Engineer: The target is a post-transcriptional regulator from Bacillales: METDDRPMTEEEWVATIEYLCNSKAEEFHLFGYEHVSGEEIWLCVSEKYGKTGQPAKHQVVNDILSLKVTKFMNFMTLSAFKGTHF

The starting antibody Fv, with heavy (HC) and light (LC) chains each numbered sequentially, is: VH: EVQLVESGGGLVQPGRSLRLSCTASGFTFSDFYMSWVRQAPGKGLEWVAEIQSKATNYHTEYAESVKGRFTISRDDSKSIVYLQMNSLRTEDTALYYCTRVGIMPTRHPYYMDYAMDVWGKGTTVTVSS VL: DIQMTQSPSSVSASVGDRVTITCRASQSIRSYLNWYQQKPGKAPKLLIYAADSLESGVPSRFSGSGSGTDFTLTISSLQPEDFASYFCQQMLSTPRTFGGGTKVEME

In silico complex, binder last:
């Protein structure tokens, strides 16, 4: 029997992450970086998790919300030469 | 080199208990989820249990077939994961593998991609009268 | 729980043959599907993660495809070292269920 207080599904969590990343991309559009996508935001934010291990959900949210455009642009420059894998 | 070494297997009677250990080396053990997978003689693979890391408060999950009987735990200071197996049954007879749950290069936007990227050689548990 | 149905359970093939193994999930797992190879007497080895991404060091004759519920592992030209058992595994959720396996053996 299903209950109303079930934990967030993976699909609901992914939708939350997509929303936050798209919102961050729109923030960067306001700074003049008009071609930033939410997917690129996610690639930037998630890069460190291969090094630091599995994050808690609140850590992921904080990482998206706190991402600075200068860190993002540095990531994009480095990614043009290398992938984002370990 | 990254390595997982299981120990603690043996022959036990039904209803008894056994504790498996898996010693990890060559990586930052505390950063990774760990798991146990078993394989009955001549059969396929069966996921048994998973334990998360400190960052996610060591959350555990179990296969329904072992829930309430098996307990997964870890000691990050020793880089060891354990499987306490109580109330053993003949159907628990298997080769038990320790595995690392790796975080793979991002393939899906907004998702985490996981795989069991490191396996031990396994330790045999035989439950027989 | 998500059930994984793998077929065929075995296939007899010769060196150079194209071998195709399928895996079906009881509900959508998007692309959270891994493939493992297990040679006799050895531990499983990761081949493919995220449905279609090759693990480091895996030969390019291996490929994976699919999303949702239907997935395929293909060996484009079977080599002697490829005679082994192959298992799919869903990683969307716990329990991390495996398919029943496919044994690829010499004809």
């Amino acid at each position: 029997m299903e209950t109303d207080d079930r934990p967030m599904t993976e699909e609901e969590w992914v939708a939350t992450i997509e929303y936050l990343c798209n919102s961050k991309a729109e923030e960067f559009h306001l700074f003049g970086y008009e071609h930033v996508s939410g997917e690129e935001i996610w690639l930037c934010v998630s890069e460190k998790y291969g090094k630091t291990g599995q994050p808690a959900k609140h850590q992921v949210v904080n990482d998206i919300l706190s991402l600075k455009v200068t860190k993002f642009m540095n990531f994009m420059t480095l990614s043009a030469f290398k992938g984002t894998h370990f | 080199e990254v390595q997982l070494v299981e120990s603690g297997g043996g022959l036990v009677q039904p209803g008894r208990s056994l504790r498996l250990s898996c010693t990890a080396s060559g990586f930052t053990f505390s950063d990774f989820y760990m798991s146990w997978v078993r394989q009955a003689p001549g059969k396929g693979l069966e996921w048994v249990a998973e334990i998360q890391s400190k960052a996610t408060n060591y959350h555990t999950e179990y296969a329904e077939s072992v829930k309430g009987r098996f307990t997964i735990s870890r000691d990050d200071s020793k880089s060891i994961v354990y499987l306490q197996m109580n109330s053993l049954r003949t159907e628990d007879t298997a080769l038990y593998y320790c595995t690392r749950v790796g975080i793979m290069p991002t393939r899906h936007p907004y998702y985490m991609d996981y795989a069991m990227d490191v396996w031990g050689k396994g330790t045999t548990v035989t439950v027989s009268s | 729980d998500i059930q994984m149905t793998q077929s065929p359970s075995s296939v007899s093939a010769s060196v150079g043959d194209r071998v195709t193994i399928t895996c079906r999930a009881s509900q959508s797992i998007r692309s959270y599907l891994n493939w493992y190879q297990q040679k006799p007497g050895k531990a499983p080895k990761l081949l493919i993660y995220a449905a279609d991404s090759l693990e480091s060091g895996v030969p390019s004759r291996f490929s994976g495809s699919g999303s949702g519920t239907d997935f395929t592992l293909t060996i484009s030209s079977l080599q002697p070292e490829d005679f082994a058992s192959y298992f799919c595994q869903q990683m969307l959720s716990t329990p991390r269920t495996f398919g029943g396996g496919t044994k690829v053996e010499m004809e």

Analyst: All structures and binding effects here are computed estimates that experiments would have to confirm.

Engineer: How does HC isoleucine 103 to tyrosine affect recognition? The isoleucine rests against target Tyr49, Gly53 and Gln54.

Analyst: Predicted recognition suffers. No reliable bound structure emerges, but the ring may be too bulky for this spot.

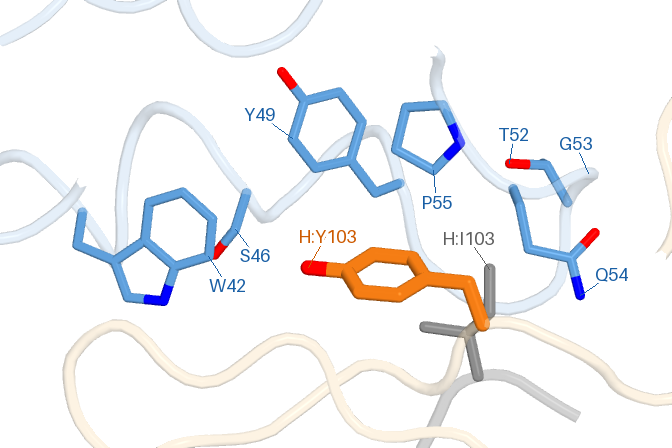
HC isoleucine 103 to tyrosine near target Tyr49, Gly53 and Gln54, with the old side chain gray, the new orange and target residues blue. The close-ups each come from a single predicted structure, whose polar contacts are dashed; the text goes by what most predictions agree on, which may be fewer bonds.

Engineer: What happens to binding with HC methionine 104 to valine and HC tyrosine 110 to lysine? Met104 has no stable contact; Tyr110 touches target Ile17, Glu18, Cys21, Gly38, Glu39 and Trp42, and hydrogen-bonds to the Glu39 backbone.

Analyst: Predicted binding gets weaker, and the arrangement is uncertain. Losing the ring's broad contact is the likely cause, though the mutations aren't separated.

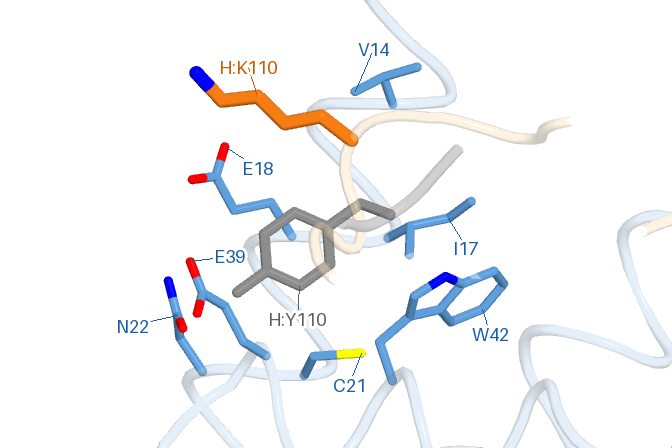
HC tyrosine 110 to lysine near target Ile17, Glu39 and Trp42.

Engineer: Predict engagement for HC tyrosine 111 to glutamine. The tyrosine touches target Val14, and its backbone hydrogen-bonds to target Trp42.

Analyst: Stronger engagement is expected, so this becomes the working design. The backbone bond stays and the Val14 contact goes. HC Tyr33 gains a hydrogen bond to target Gln54, and LC Tyr32 packs against target Glu10, so the slimmer side chain may let other loops settle.

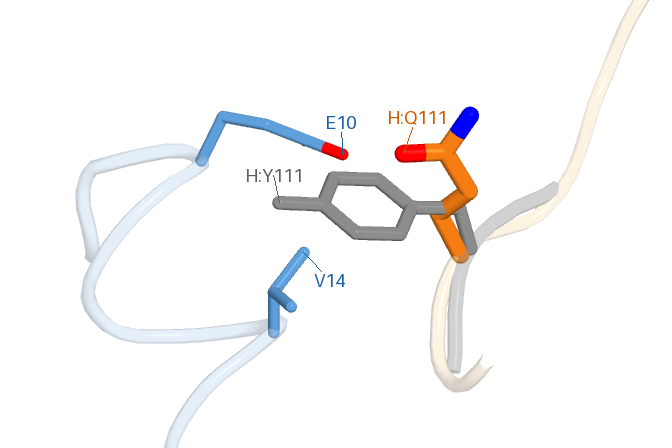
HC tyrosine 111 to glutamine near target Glu10 and Val14.

Engineer: How does recognition respond to HC methionine 112 to valine plus LC tyrosine 32 to histidine? The methionine lies against target Trp42, Tyr49 and Pro55; the tyrosine touches and hydrogen-bonds to target Glu10.

Analyst: Predicted recognition suffers badly, with no dependable placement. Short, branched valine may not reach that hydrophobic patch, though the histidine could contribute.

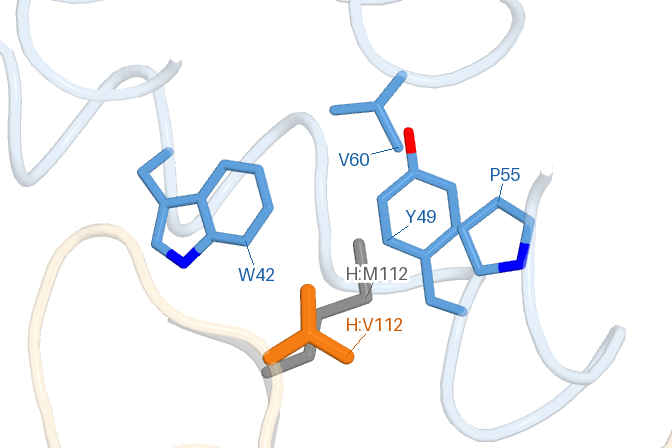
HC methionine 112 to valine near target Trp42, Tyr49 and Pro55.

Engineer: What if we go with HC glutamine 111 to proline and LC tyrosine 32 to arginine? They currently hydrogen-bond to target Trp42 and Glu10, respectively.

Analyst: Computed binding gets much weaker, and the contacts are unresolved. Proline restricts the backbone and lacks an amide hydrogen, which could disrupt the Trp42 bond, but arginine may also hurt.

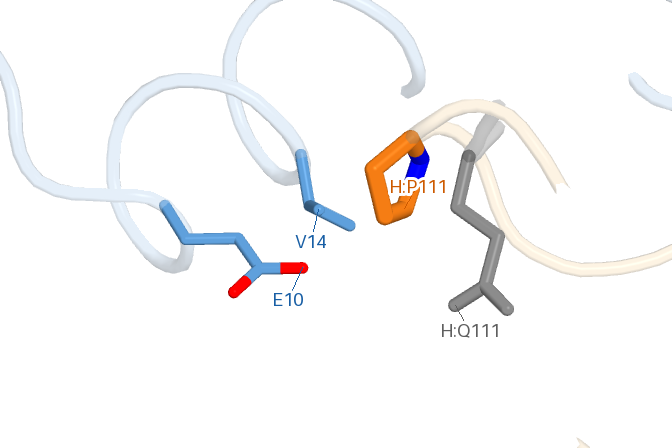
HC glutamine 111 to proline near target Glu10 and Val14.

Engineer: Predict the consequence of HC methionine 112 to tyrosine alone, where it meets target Trp42, Tyr49 and Pro55.

Analyst: Far weaker engagement is expected, without a convincing complex. The patch probably suits a flexible chain better than a rigid ring.

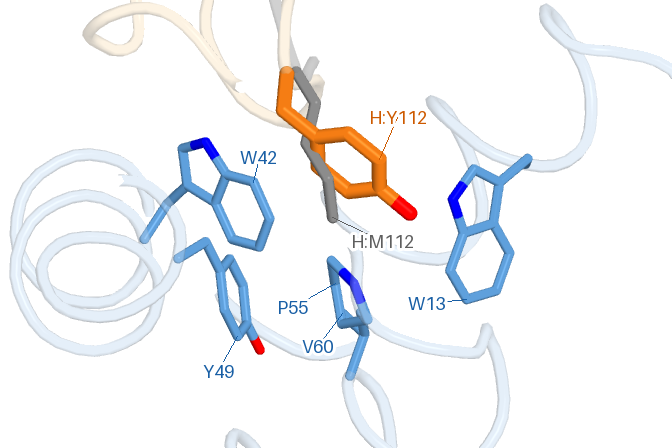
HC methionine 112 to tyrosine near target Trp42, Tyr49 and Pro55.

Engineer: Help me understand HC aspartate 31 to valine. The aspartate touches target Thr52 and shares a backbone-to-backbone hydrogen bond with target Gln54.

Analyst: Predicted recognition improves greatly, and valine joins the working design. It packs against target Thr52 and Gly53, although both that backbone bond and HC Tyr33's bond to Gln54 disappear. A small nonpolar group is plausibly easier than a charge to bury against this uncharged stretch.

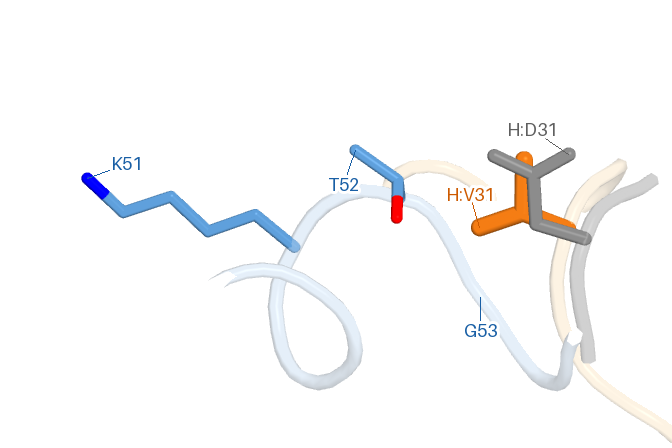
HC aspartate 31 to valine near target Lys51, Thr52 and Gly53.

Engineer: What happens with HC glutamine 111 to serine, given its backbone bond to target Trp42?

Analyst: Modelled binding gets weaker. That bond survives, and HC Val31 gains a backbone bond to target Gln54. However, LC Tyr32 loses its hydrogen bond to target Glu10, and HC Thr106 leaves target Phe86. This side chain seems to influence how the wider interface sits.

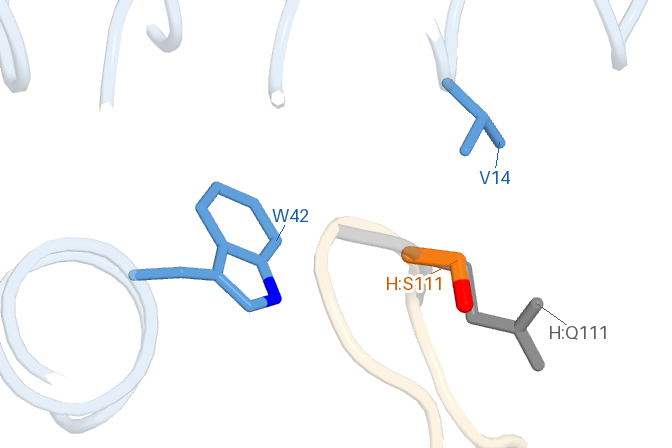
HC glutamine 111 to serine near target Val14 and Trp42.

Engineer: Predict engagement for HC threonine 56 to methionine. The threonine touches target Ala56.

Analyst: Probably no change in predicted engagement, so threonine stays. Methionine touches the same alanine, and its extra length apparently adds nothing.

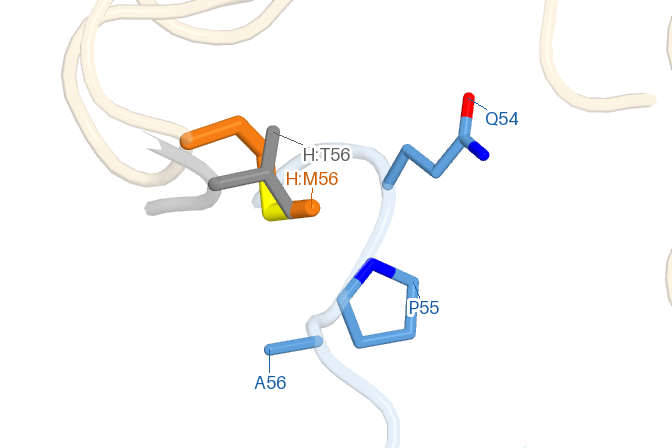
HC threonine 56 to methionine near target Pro55 and Ala56.

Engineer: How does HC tyrosine 110 to isoleucine affect recognition? The ring spans the target's helical stretches around Ile17 and Glu39.

Analyst: Predicted recognition suffers severely, with no trustworthy geometry. Hydrophobicity alone seems insufficient, since isoleucine has neither the flat ring nor the hydroxyl.

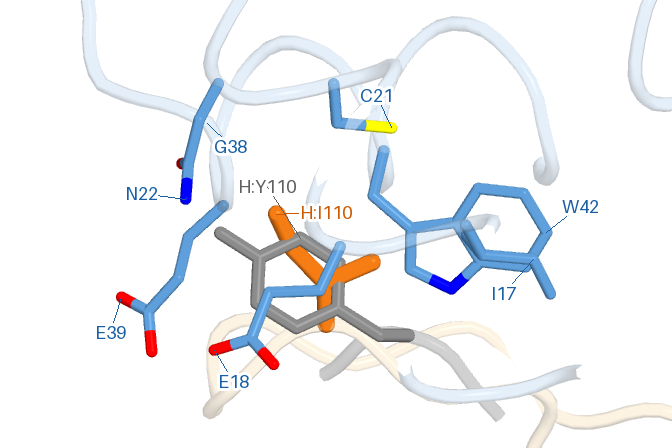
HC tyrosine 110 to isoleucine near target Ile17, Glu39 and Trp42.

Engineer: What about HC tyrosine 110 to threonine at that same site, with LC tyrosine 32 to leucine, replacing target Glu10's partner?

Analyst: Computed binding gets much weaker, and no clear binding mode appears. Threonine is probably too short, and leucine's side chain cannot hydrogen-bond to Glu10. Either could matter.

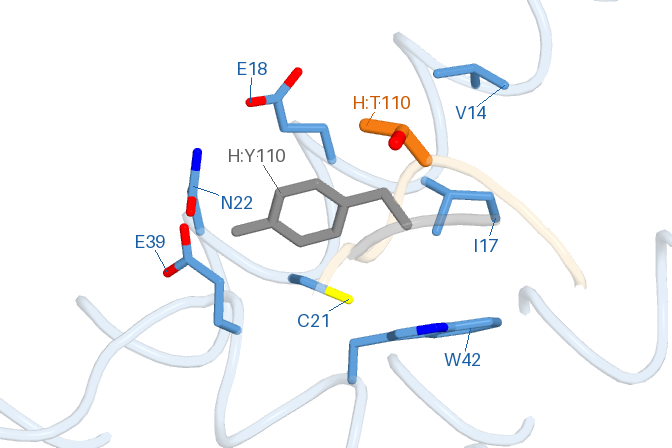
HC tyrosine 110 to threonine near target Ile17, Cys21 and Trp42.

Engineer: Predict the consequence of HC valine 31 to tryptophan with HC valine 101 to leucine. The first touches target Thr52 and Gly53; the second grazes target Gln54.

Analyst: Far weaker engagement is expected. Tryptophan adds contact with target Lys51, and both new residues form backbone bonds to Gln54. But HC Gln111 loses its bond to target Trp42, while HC Ile103 and Thr106 leave target Gly50 and Phe86. The added bulk may displace the third HC loop.

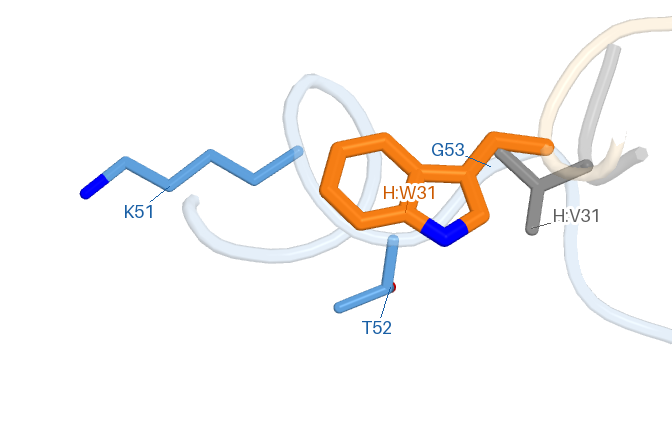
HC valine 31 to tryptophan near target Lys51, Thr52 and Gly53.

Engineer: How does recognition fare with HC proline 109 to tryptophan and HC methionine 112 to asparagine? Proline touches target Glu39 and Phe86; methionine covers target Trp42, Tyr49 and Pro55.

Analyst: It suffers greatly in the prediction, which leaves the contacts uncertain. Polar asparagine probably suits that patch poorly, and replacing proline may reshape the loop.

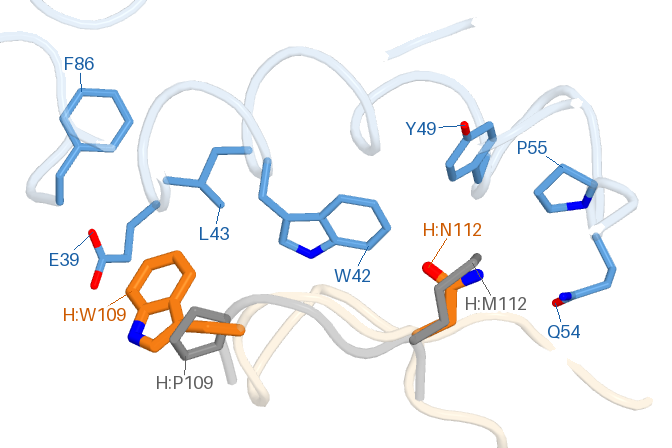
HC proline 109 to tryptophan and methionine 112 to asparagine near target Glu39, Trp42 and Tyr49.

Engineer: What happens with HC tyrosine 33 to threonine and HC histidine 108 to lysine? Tyrosine packs against target Gln54; histidine brushes target Trp42 and Phe86.

Analyst: Predicted binding improves, and both enter the working design. Threonine only skims Gln54, as lysine does Trp42, so contacts don't explain the gain. Positive charge might suit this acidic target, but this step isolates neither mutation.

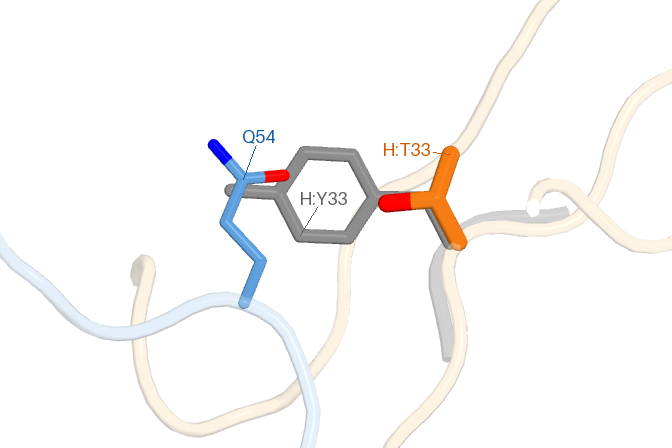
HC tyrosine 33 to threonine near target Gln54.

Engineer: Predict engagement for HC tyrosine 110 to leucine. The tyrosine still has its broad packing and its bond to target Glu39.

Analyst: Much weaker engagement is predicted, with no reliable structure. Like isoleucine, leucine probably cannot replace the ring's reach and hydrogen bonding.

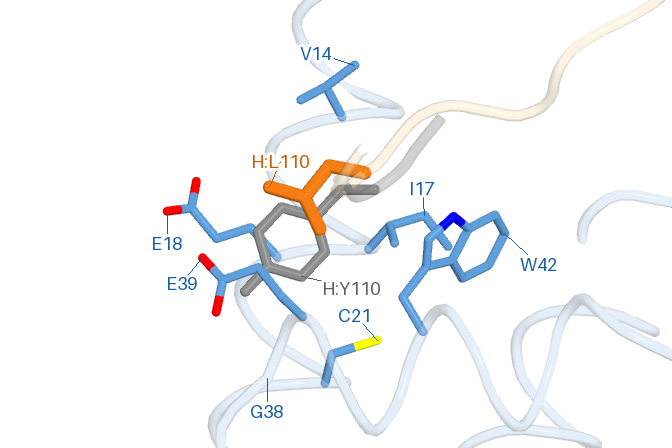
HC tyrosine 110 to leucine near target Ile17, Glu39 and Trp42.

Engineer: How do HC glutamine 52 to tyrosine and LC tyrosine 32 to histidine affect recognition? Glutamine grazes target Gln54; the LC tyrosine packs against and bonds to target Glu10.

Analyst: Modelled recognition suffers sharply. HC Tyr52 now packs against Gln54, while LC His32 keeps the Glu10 bond but loses the packing. The smaller ring may be costly, or the new tyrosine may crowd its surroundings.

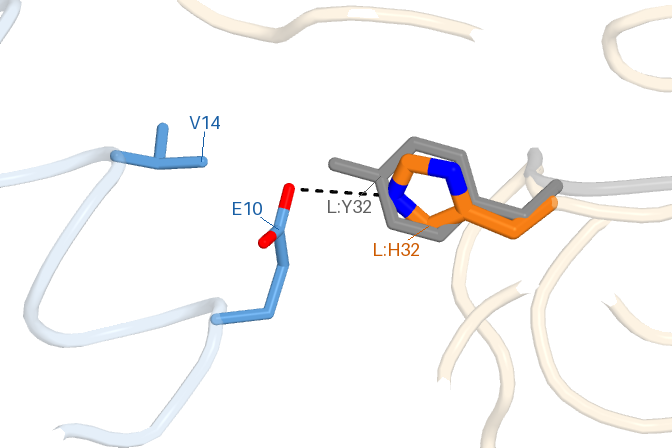
LC tyrosine 32 to histidine near target Glu10 and Val14.

Engineer: What if we go with HC phenylalanine 32 to histidine and HC proline 105 to glycine? Phenylalanine just reaches target Gly50; proline has no consistent contact.

Analyst: Predicted binding gets weaker. Neither replacement holds a contact, and HC Ile103 and Thr106 lose packing against target Gln54 and Leu43, respectively. The original residues may support loop shape.

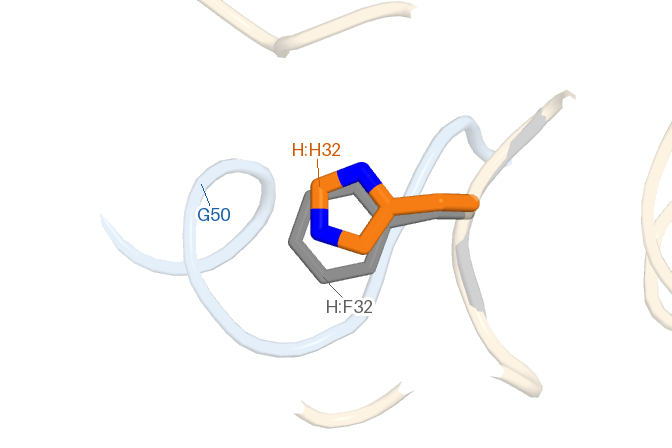
HC phenylalanine 32 to histidine near target Gly50.

Engineer: Predict the consequence of HC glutamine 52 to threonine with HC threonine 106 to methionine. Glutamine skims target Gln54; Thr106 touches target Leu43 and hydrogen-bonds to target Ser46.

Analyst: Weaker engagement is expected. HC Thr52 makes no lasting contact, and methionine only brushes target Trp42, Leu43 and Ser46. Losing the Ser46 bond is a plausible cause, though both mutations could contribute.

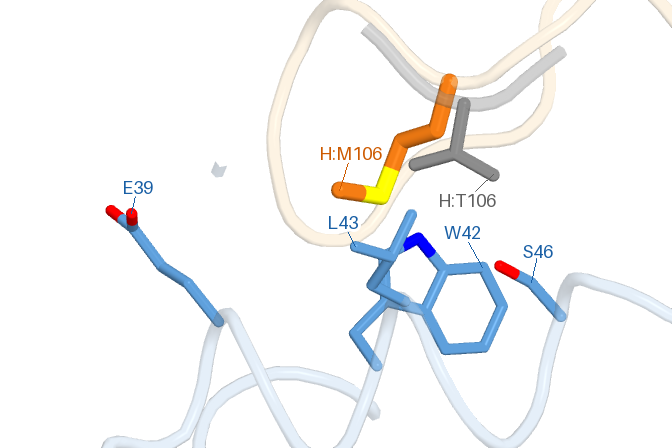
HC threonine 106 to methionine near target Trp42, Leu43 and Ser46.

Engineer: Which design comes out best overall?

Analyst: The one carrying HC aspartate 31 to valine, tyrosine 33 to threonine, histidine 108 to lysine and tyrosine 111 to glutamine. It has a confidently modelled interface and far better predicted binding than the start: VH: EVQLVESGGGLVQPGRSLRLSCTASGFTFSVFTMSWVRQAPGKGLEWVAEIQSKATNYHTEYAESVKGRFTISRDDSKSIVYLQMNSLRTEDTALYYCTRVGIMPTRKPYQMDYAMDVWGKGTTVTVSS VL: DIQMTQSPSSVSASVGDRVTITCRASQSIRSYLNWYQQKPGKAPKLLIYAADSLESGVPSRFSGSGSGTDFTLTISSLQPEDFASYFCQQMLSTPRTFGGGTKVEME

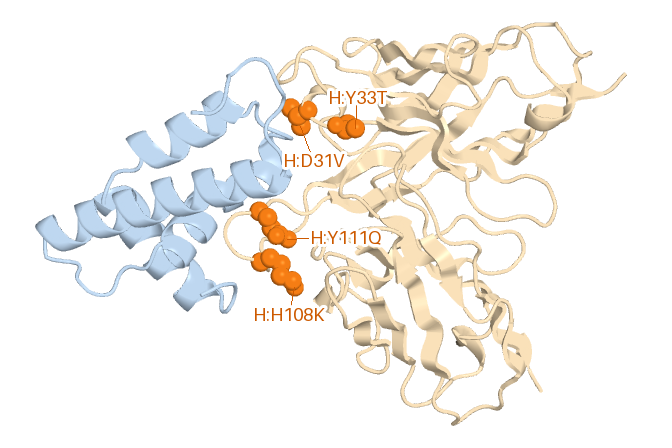
The final complex, with the target pale blue, the binder pale orange and side chains that differ from the start as orange spheres.

Engineer: What does this target want from a binder?

Analyst: The predictions favor an interface carried by the third HC loop. HC Tyr110 supplies a hydrogen-bonding aromatic between target Ile17 and Glu39, and HC Met112 a flexible hydrophobic chain against target Trp42, Tyr49 and Pro55. Nearby, they favor aliphatic HC Ile103, small polar HC Thr106 by target Ser46, and glutamine at HC 111 with its backbone bond intact. Outside that loop, they prefer compact, nonpolar HC Val31 and LC Tyr32 against target Glu10. HC Thr33 and Lys108 are supported only as a pair.

They argue against replacing HC Tyr110 or Met112, putting a large ring at HC 103, and gaining peripheral contacts at the expense of the central loop's fit.